Interviewer: The target is cysteine proteinase inhibitor 5-like, from Cucumis: MASDPVPGAGGYTPVKDPQSPHMKELAEWAVAEYNKKEGTHLRFVCILECESQIVEGVNYRFILKANDEKANEGNYEAIVWEKTWEDFKELVYFKQLLLSES

Our starting design is a 93-residue minibinder: QEFDYKEVSKKFYNESKSKSQEELKEYLEELLSEQGMDVEFEVDDEDYEEYFGGEEIEEPVFAFEAEYKNIYFYFAAARINGKYVRGLIYENQ

Folding the sequences together gives this model.
Amino acid sequence: MASDPVPGAGGYTPVKDPQSPHMKELAEWAVAEYNKKEGTHLRFVCILECESQIVEGVNYRFILKANDEKANEGNYEAIVWEKTWEDFKELVYFKQLLLSES
Amino acid sequence: QEFDYKEVSKKFYNESKSKSQEELKEYLEELLSEQGMDVEFEVDDEDYEEYFGGEEIEEPVFAFEAEYKNIYFYFAAARINGKYVRGLIYENQ
């Protein structure tokens, strides 16, 4: 059991409402944090998928849509680690998805 | 009107290591009642393992869920790989 490979989604569970204000806040924050770290100017559009996984705190995994400065639309994967008891967020992963990866 | 999830989660987190499952459930309900929310949590004994990424759980500690006026709560903890692991989830509308 402990030696079994983790499924492709990494053991995430879909959230009940990916479009809730809390989920939108985290997704928008992820795009803003990526822009800050990389010097980019992506504009958040919407959440396509959202999943959660309990670690110490919660990892939220998003598939989100954002536009670049030239209004080119792209899909991105983002993972945000949140510990609400200490008002902590960290962007763990952010990468543009290629069409063939869907 | 104004739900202070950060304050509730901070208080709950500080007490989650020192109380039994039933005491924690009552405490969580009390914390939310202080915020004007009369929430009644249920113990989740069916689906909690999927929230921990499919990891082998050495010892479940607690799992509470509730739905109150379009807010979903899921608070859970377990021992995994020798560590105490906690998640406090809320989904507001």

Where does it sit on the target?

Designer: The site includes the target's stretch from A9 to M23, a strand and loop region around I54 and E56, and a patch around W85. No binder here has been made or tested, so structures and binding effects alike are predictions. Each candidate carries substitutions in the template, the best binder so far.

Interviewer: Are Y84N, Y90L and N92E together deleterious to binding?

Designer: Yes, they are predicted to be. On the binder's third strand, Y84 grazes target E56 and Y90 rests against target H22. Loop residue N92 touches target P21 and hydrogen-bonds to H22's backbone. The candidate has no reliable pose, and no single substitution can be blamed.

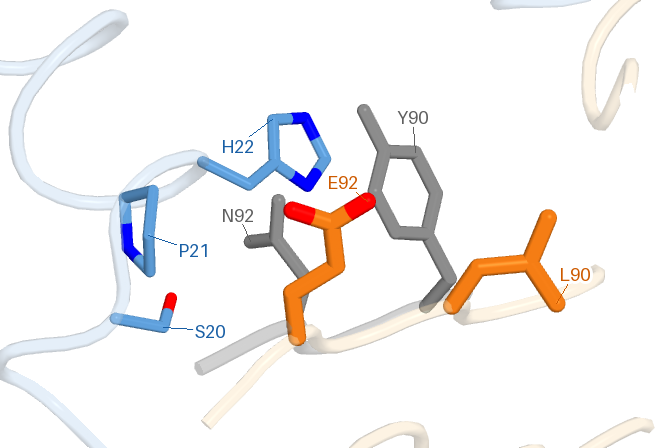
N92E and Y90L near target S20, P21 and H22, with old side chains gray, new ones orange and target residues blue. Here and below, any dashes link polar atoms that lie close in one sampled model; a bond that most other predictions lack is treated as absent in the text.

Interviewer: Does the E91D candidate still hold onto the target as well?

Designer: Yes, about as well in the prediction, though the template stays. Third-strand E91 lies against target V15 and K16 and hydrogen-bonds to the backbone of K16 and D17. The shorter aspartate only brushes this region, and binder N92 loses contacts too, so the contacts don't explain the tie.

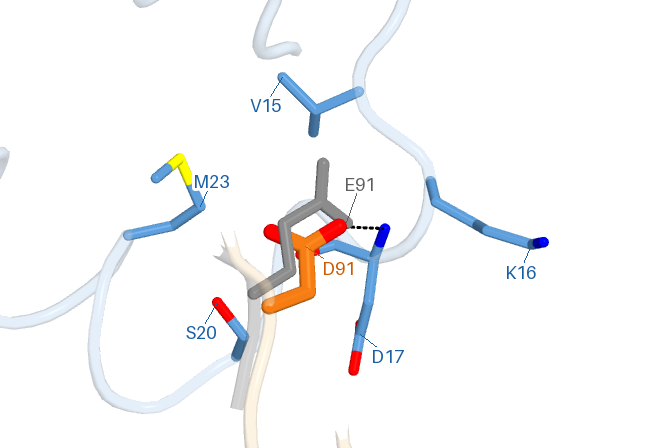
E91D near target V15, K16, D17, S20 and M23.

Interviewer: Does Y90A weaken the interaction?

Designer: Yes, the modelled interaction weakens, and placement becomes uncertain. Alanine could still make Y90's backbone hydrogen bond to target H22, which suggests that the ring's packing matters.

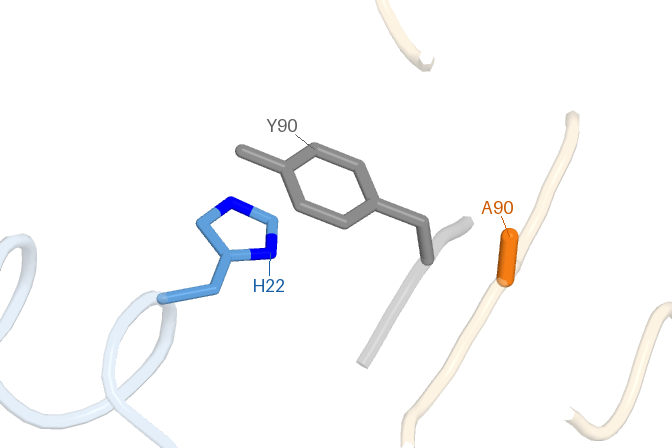
Y90A beside target H22.

Interviewer: Is N92V likely to make the binder stickier?

Designer: No, it is predicted to be less sticky, with no settled pose. Valine lacks the amide that hydrogen-bonds to target H22's backbone, a plausible cause.

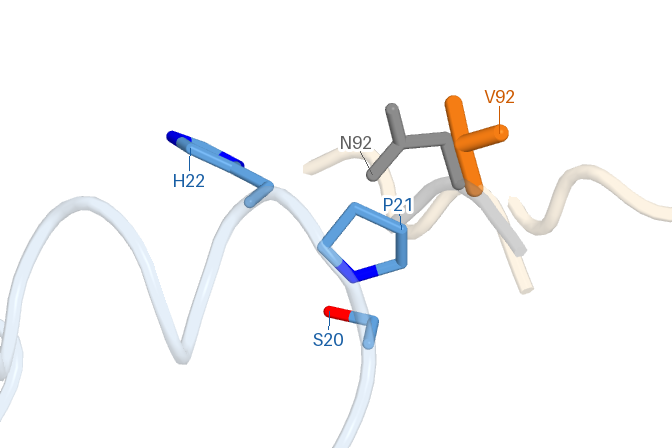
N92V near target S20, P21 and H22.

Interviewer: Where does a candidate with Y5F, Y72R and Y90F land relative to the template?

Designer: Below it, as computed. The binder's first-helix Y5 meets target T84, second-strand Y72 meets target K16, and Y90 meets target H22. The substitutions remove hydroxyls and add a positive charge, but the pose is uncertain and their effects can't be separated.

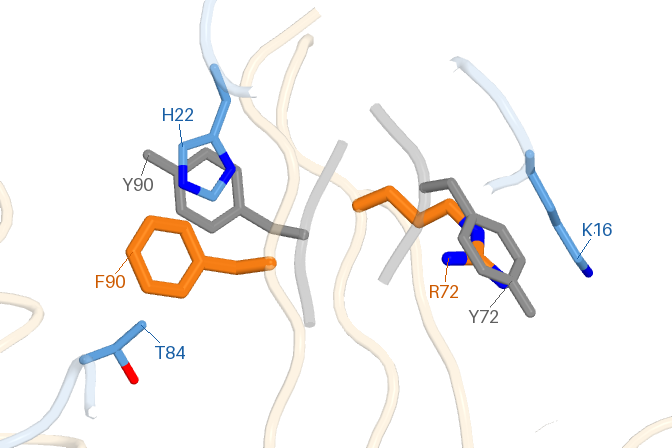
Y90F and Y72R with target K16, H22 and T84.

Interviewer: Is Y72E deleterious?

Designer: Yes, in the prediction. Glutamate trades packing against target K16 for a salt bridge, while binder S9 loses its packing on target T84. Contact along the lysine's hydrocarbon stem may be worth more than pairing with its charge.

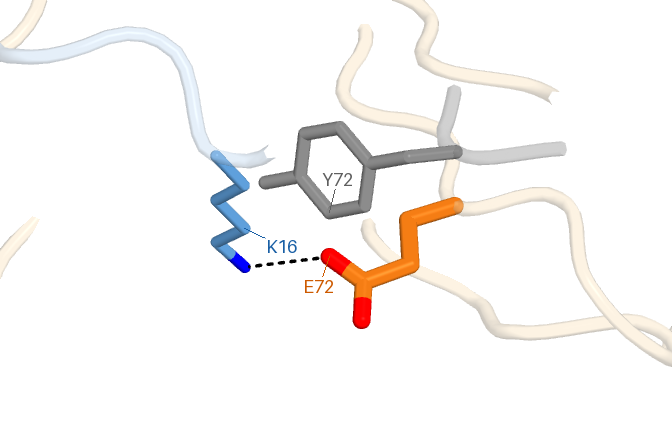
Y72E beside target K16.

Interviewer: Does the I89F candidate hold on as well as the template?

Designer: No, its predicted hold is far weaker. Third-strand I89 nestles against hydrophobic target residues I54 and V58. No dependable pose emerges with phenylalanine, whose ring may not fit.

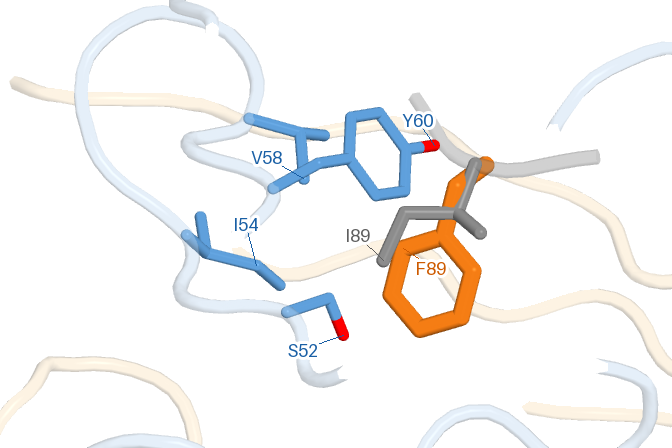
I89F among target S52, I54, V58 and Y60.

Interviewer: Does R86I weaken the interaction?

Designer: Yes, the computed interaction weakens greatly. Third-strand R86 forms a salt bridge with target E56, and its backbone hydrogen-bonds to target E56 and G57. Isoleucine cannot pair charges, which may be why the binder has no clear placement.

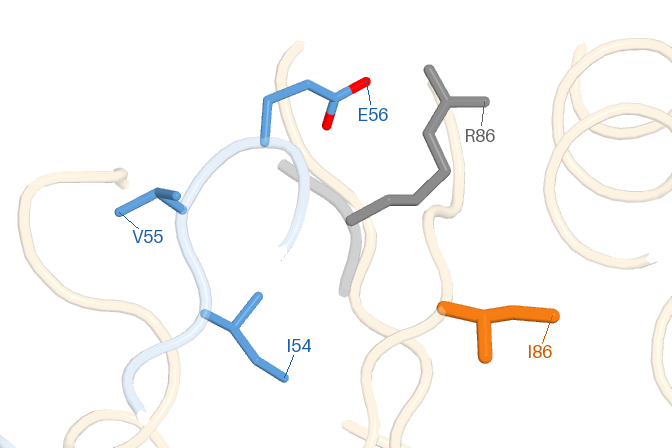
R86I laid onto the template's pose, near target I54, V55 and E56.

Interviewer: Is E91W likely to make the binder stickier?

Designer: No, it is expected to be less sticky. Tryptophan lies against target V15, K16 and D17 but gives up the hydrogen bonds, and binder K10, Y13 and N92 also lose contacts. Since E91D loses those bonds without penalty, bulk may be the trouble.

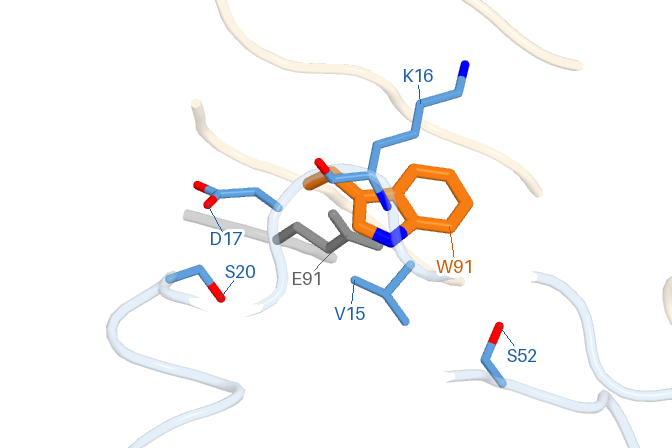
E91W near target V15, K16, D17, S20 and S52.

Interviewer: Where does K6E land against the template?

Designer: Below it in predicted binding, with an unresolved pose. First-helix K6 forms a salt bridge with target D87, which glutamate would probably repel.

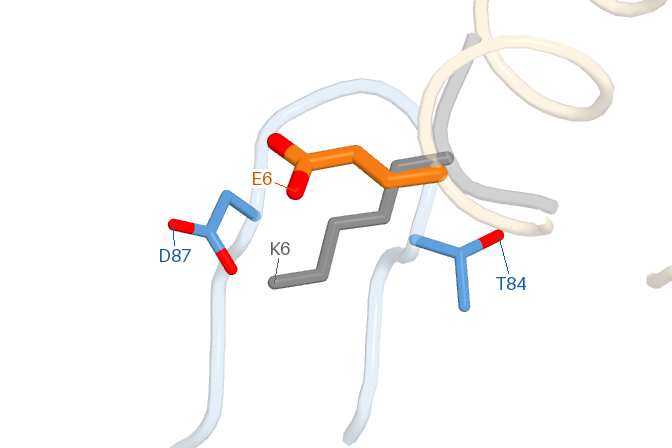
K6E near target T84 and D87.

Interviewer: Is A76W deleterious to binding?

Designer: Yes, severely so in the prediction. Second-strand A76 just reaches target I54. Tryptophan yields no trustworthy pose, suggesting there is little room to fill.

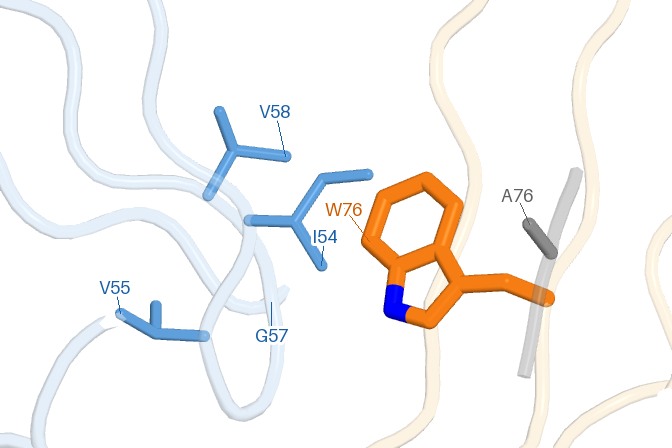
A76W near target I54, V55, G57 and V58.

Interviewer: With I89D, does the binder hold on as well as before?

Designer: No, its modelled hold is much poorer, and its position is unclear. Burying a charge against target I54 and V58 would be costly. Together with I89F, this suggests that the spot needs both hydrophobicity and a matching shape.

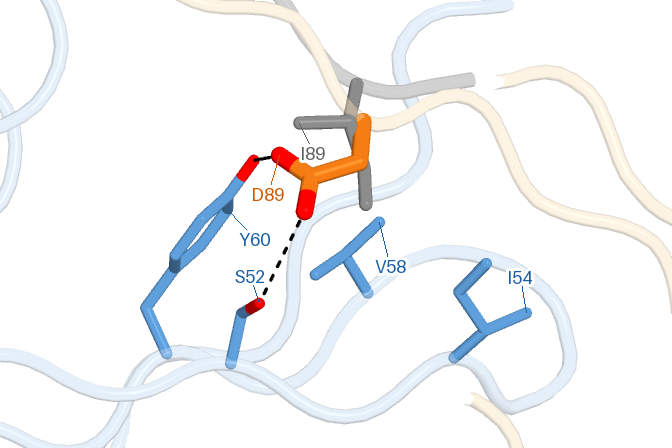
I89D among target S52, I54, V58 and Y60.

Interviewer: Does K6H weaken the interaction?

Designer: No, the predicted interaction tightens, and this becomes the template. Histidine loses the salt bridge but still touches target D87 and hydrogen-bonds to target T84's backbone. Binder S9 gains packing on target W85, and binder R86 on target E56, which may help offset the loss.

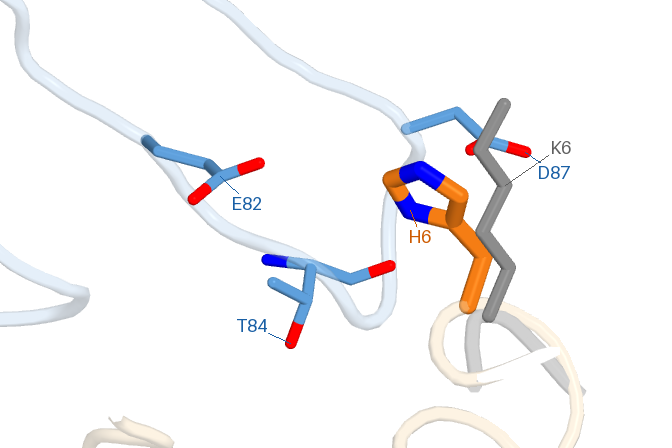
K6H near target E82, T84 and D87.

Interviewer: Is E91P likely to make the binder stickier?

Designer: No, it is computed to be far less sticky, without a reliable pose. Proline restricts the backbone and lacks an amide hydrogen, so it may distort the third strand beside target V15, K16 and D17.

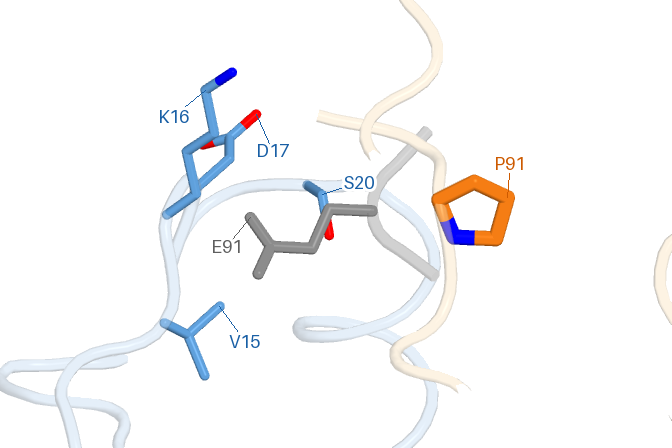
E91P near target V15, K16, D17 and S20.

Interviewer: Where does a candidate combining Y13F, P60V and Y72R land?

Designer: Above the template in the prediction, so all three carry forward. First-helix F13 leans on target W85 as tyrosine does. First-strand position 60 has no lasting target contact either way. R72 keeps the packing on target K16 despite their like charges. These contacts don't explain the gain, and no substitution earns individual credit.

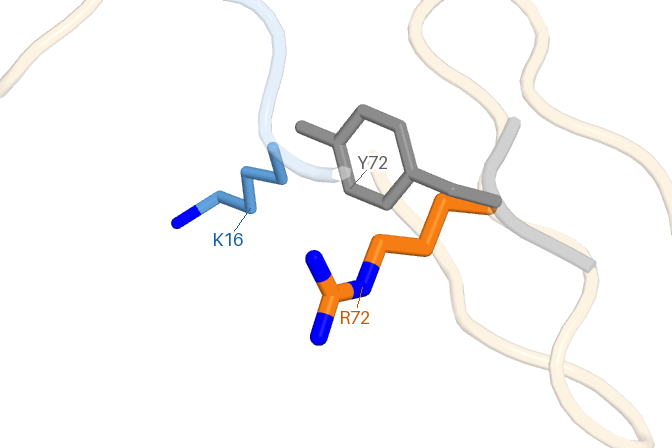
Y72R beside target K16.

Interviewer: Is K10W deleterious?

Designer: Yes, predicted binding suffers badly. First-helix K10 lies against target W85. A flexible lysine can follow that ring's surface, whereas tryptophan may crowd it, though the new pose is too uncertain to tell.

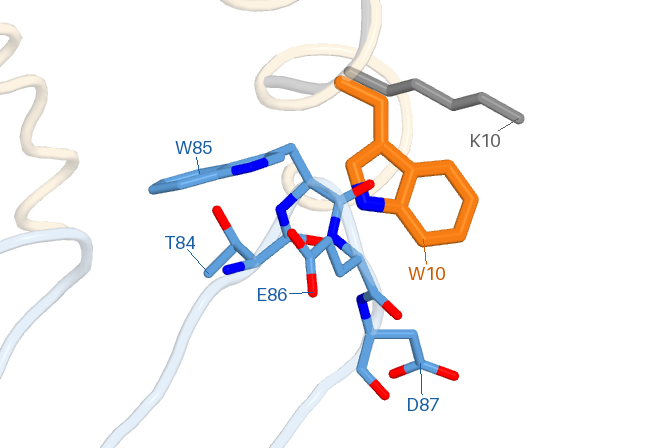
K10W laid onto the template's pose, near target T84, W85, E86 and D87.

Interviewer: Does a candidate with H6S, E50I and Y90F hold on as well?

Designer: No, its expected hold is far weaker, with no clear pose. In this template, binder H6 touches target W85 and D87 and hydrogen-bonds to W85's backbone. Loop residue E50 contacts target T13, and binder Y90 contacts target H22. Any of these could suffer. Y90F again appears in a losing candidate, but never alone.

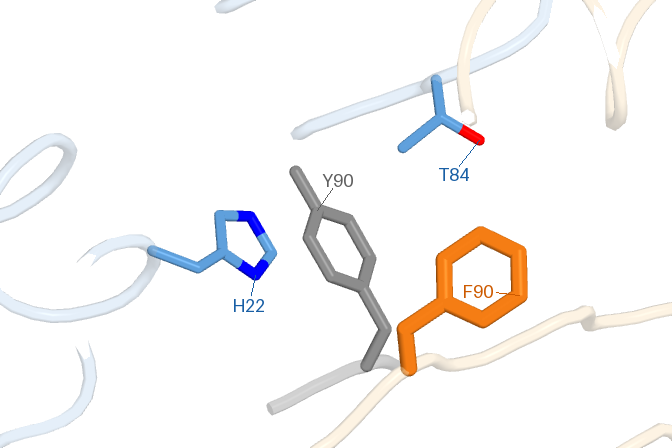
Y90F laid onto the template's pose, near target H22 and T84.

Interviewer: Does F13L weaken the interaction?

Designer: Yes, the modelled interaction weakens sharply, leaving the placement in doubt. Tyrosine and phenylalanine both offer target W85 an aromatic ring, whose reach and flat surface leucine apparently cannot replace.

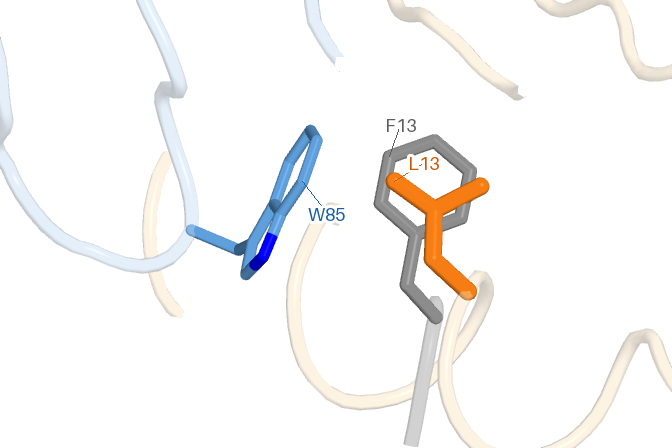
F13L beside target W85.

Interviewer: Is H6K likely to make the binder stickier?

Designer: Yes, it is predicted to be stickier and becomes the template. Lysine restores the salt bridge with target D87. Binder Y5 and S9 gain packing on target T84, and binder N92's backbone gains a hydrogen bond to target S20. This undoes K6H, so the preference here seems to depend on the intervening substitutions.

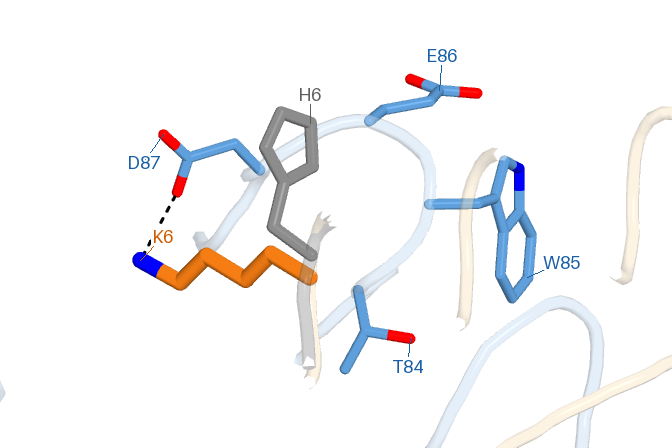
H6K near target T84, W85, E86 and D87.

Interviewer: Which design is best overall?

Designer: That latest candidate: QEFDYKEVSKKFFNESKSKSQEELKEYLEELLSEQGMDVEFEVDDEDYEEYFGGEEIEEVVFAFEAEYKNIRFYFAAARINGKYVRGLIYENQ

It differs from the start by Y13F, P60V and Y72R. Its predicted binding is far better, and its interface is modelled with confidence.

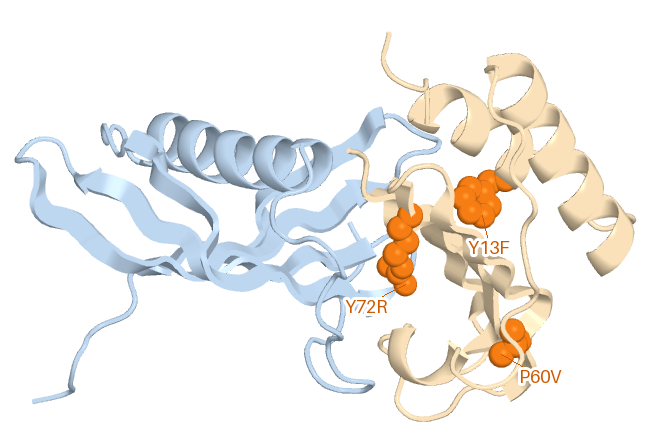
The final complex, with the target pale blue, the binder pale orange, and the side chains from Y13F, P60V and Y72R as orange spheres.

Interviewer: What does this target want from a binder?

Designer: The predictions favor a third strand that combines backbone hydrogen bonds with well-matched side chains: arginine at 86 for target E56, isoleucine at 89 for target I54 and V58, and tyrosine at 90 for target H22. Position 91 accepts glutamate or aspartate, and asparagine suits the loop at 92.

On the first helix, they favor an aromatic ring at 13 and a slender lysine at 10 against target W85. Position 6, facing target D87, takes lysine or histidine depending on the surrounding sequence. At 72, packing against target K16 seems to matter more than opposite charge.

They disfavor acids at binder positions 6, 72 and 89, added bulk at 10, 76, 89 and 91, and proline at 91. They also count against trading away the ring at 13 or 90, the charge at 86 or the amide at 92 for an aliphatic side chain.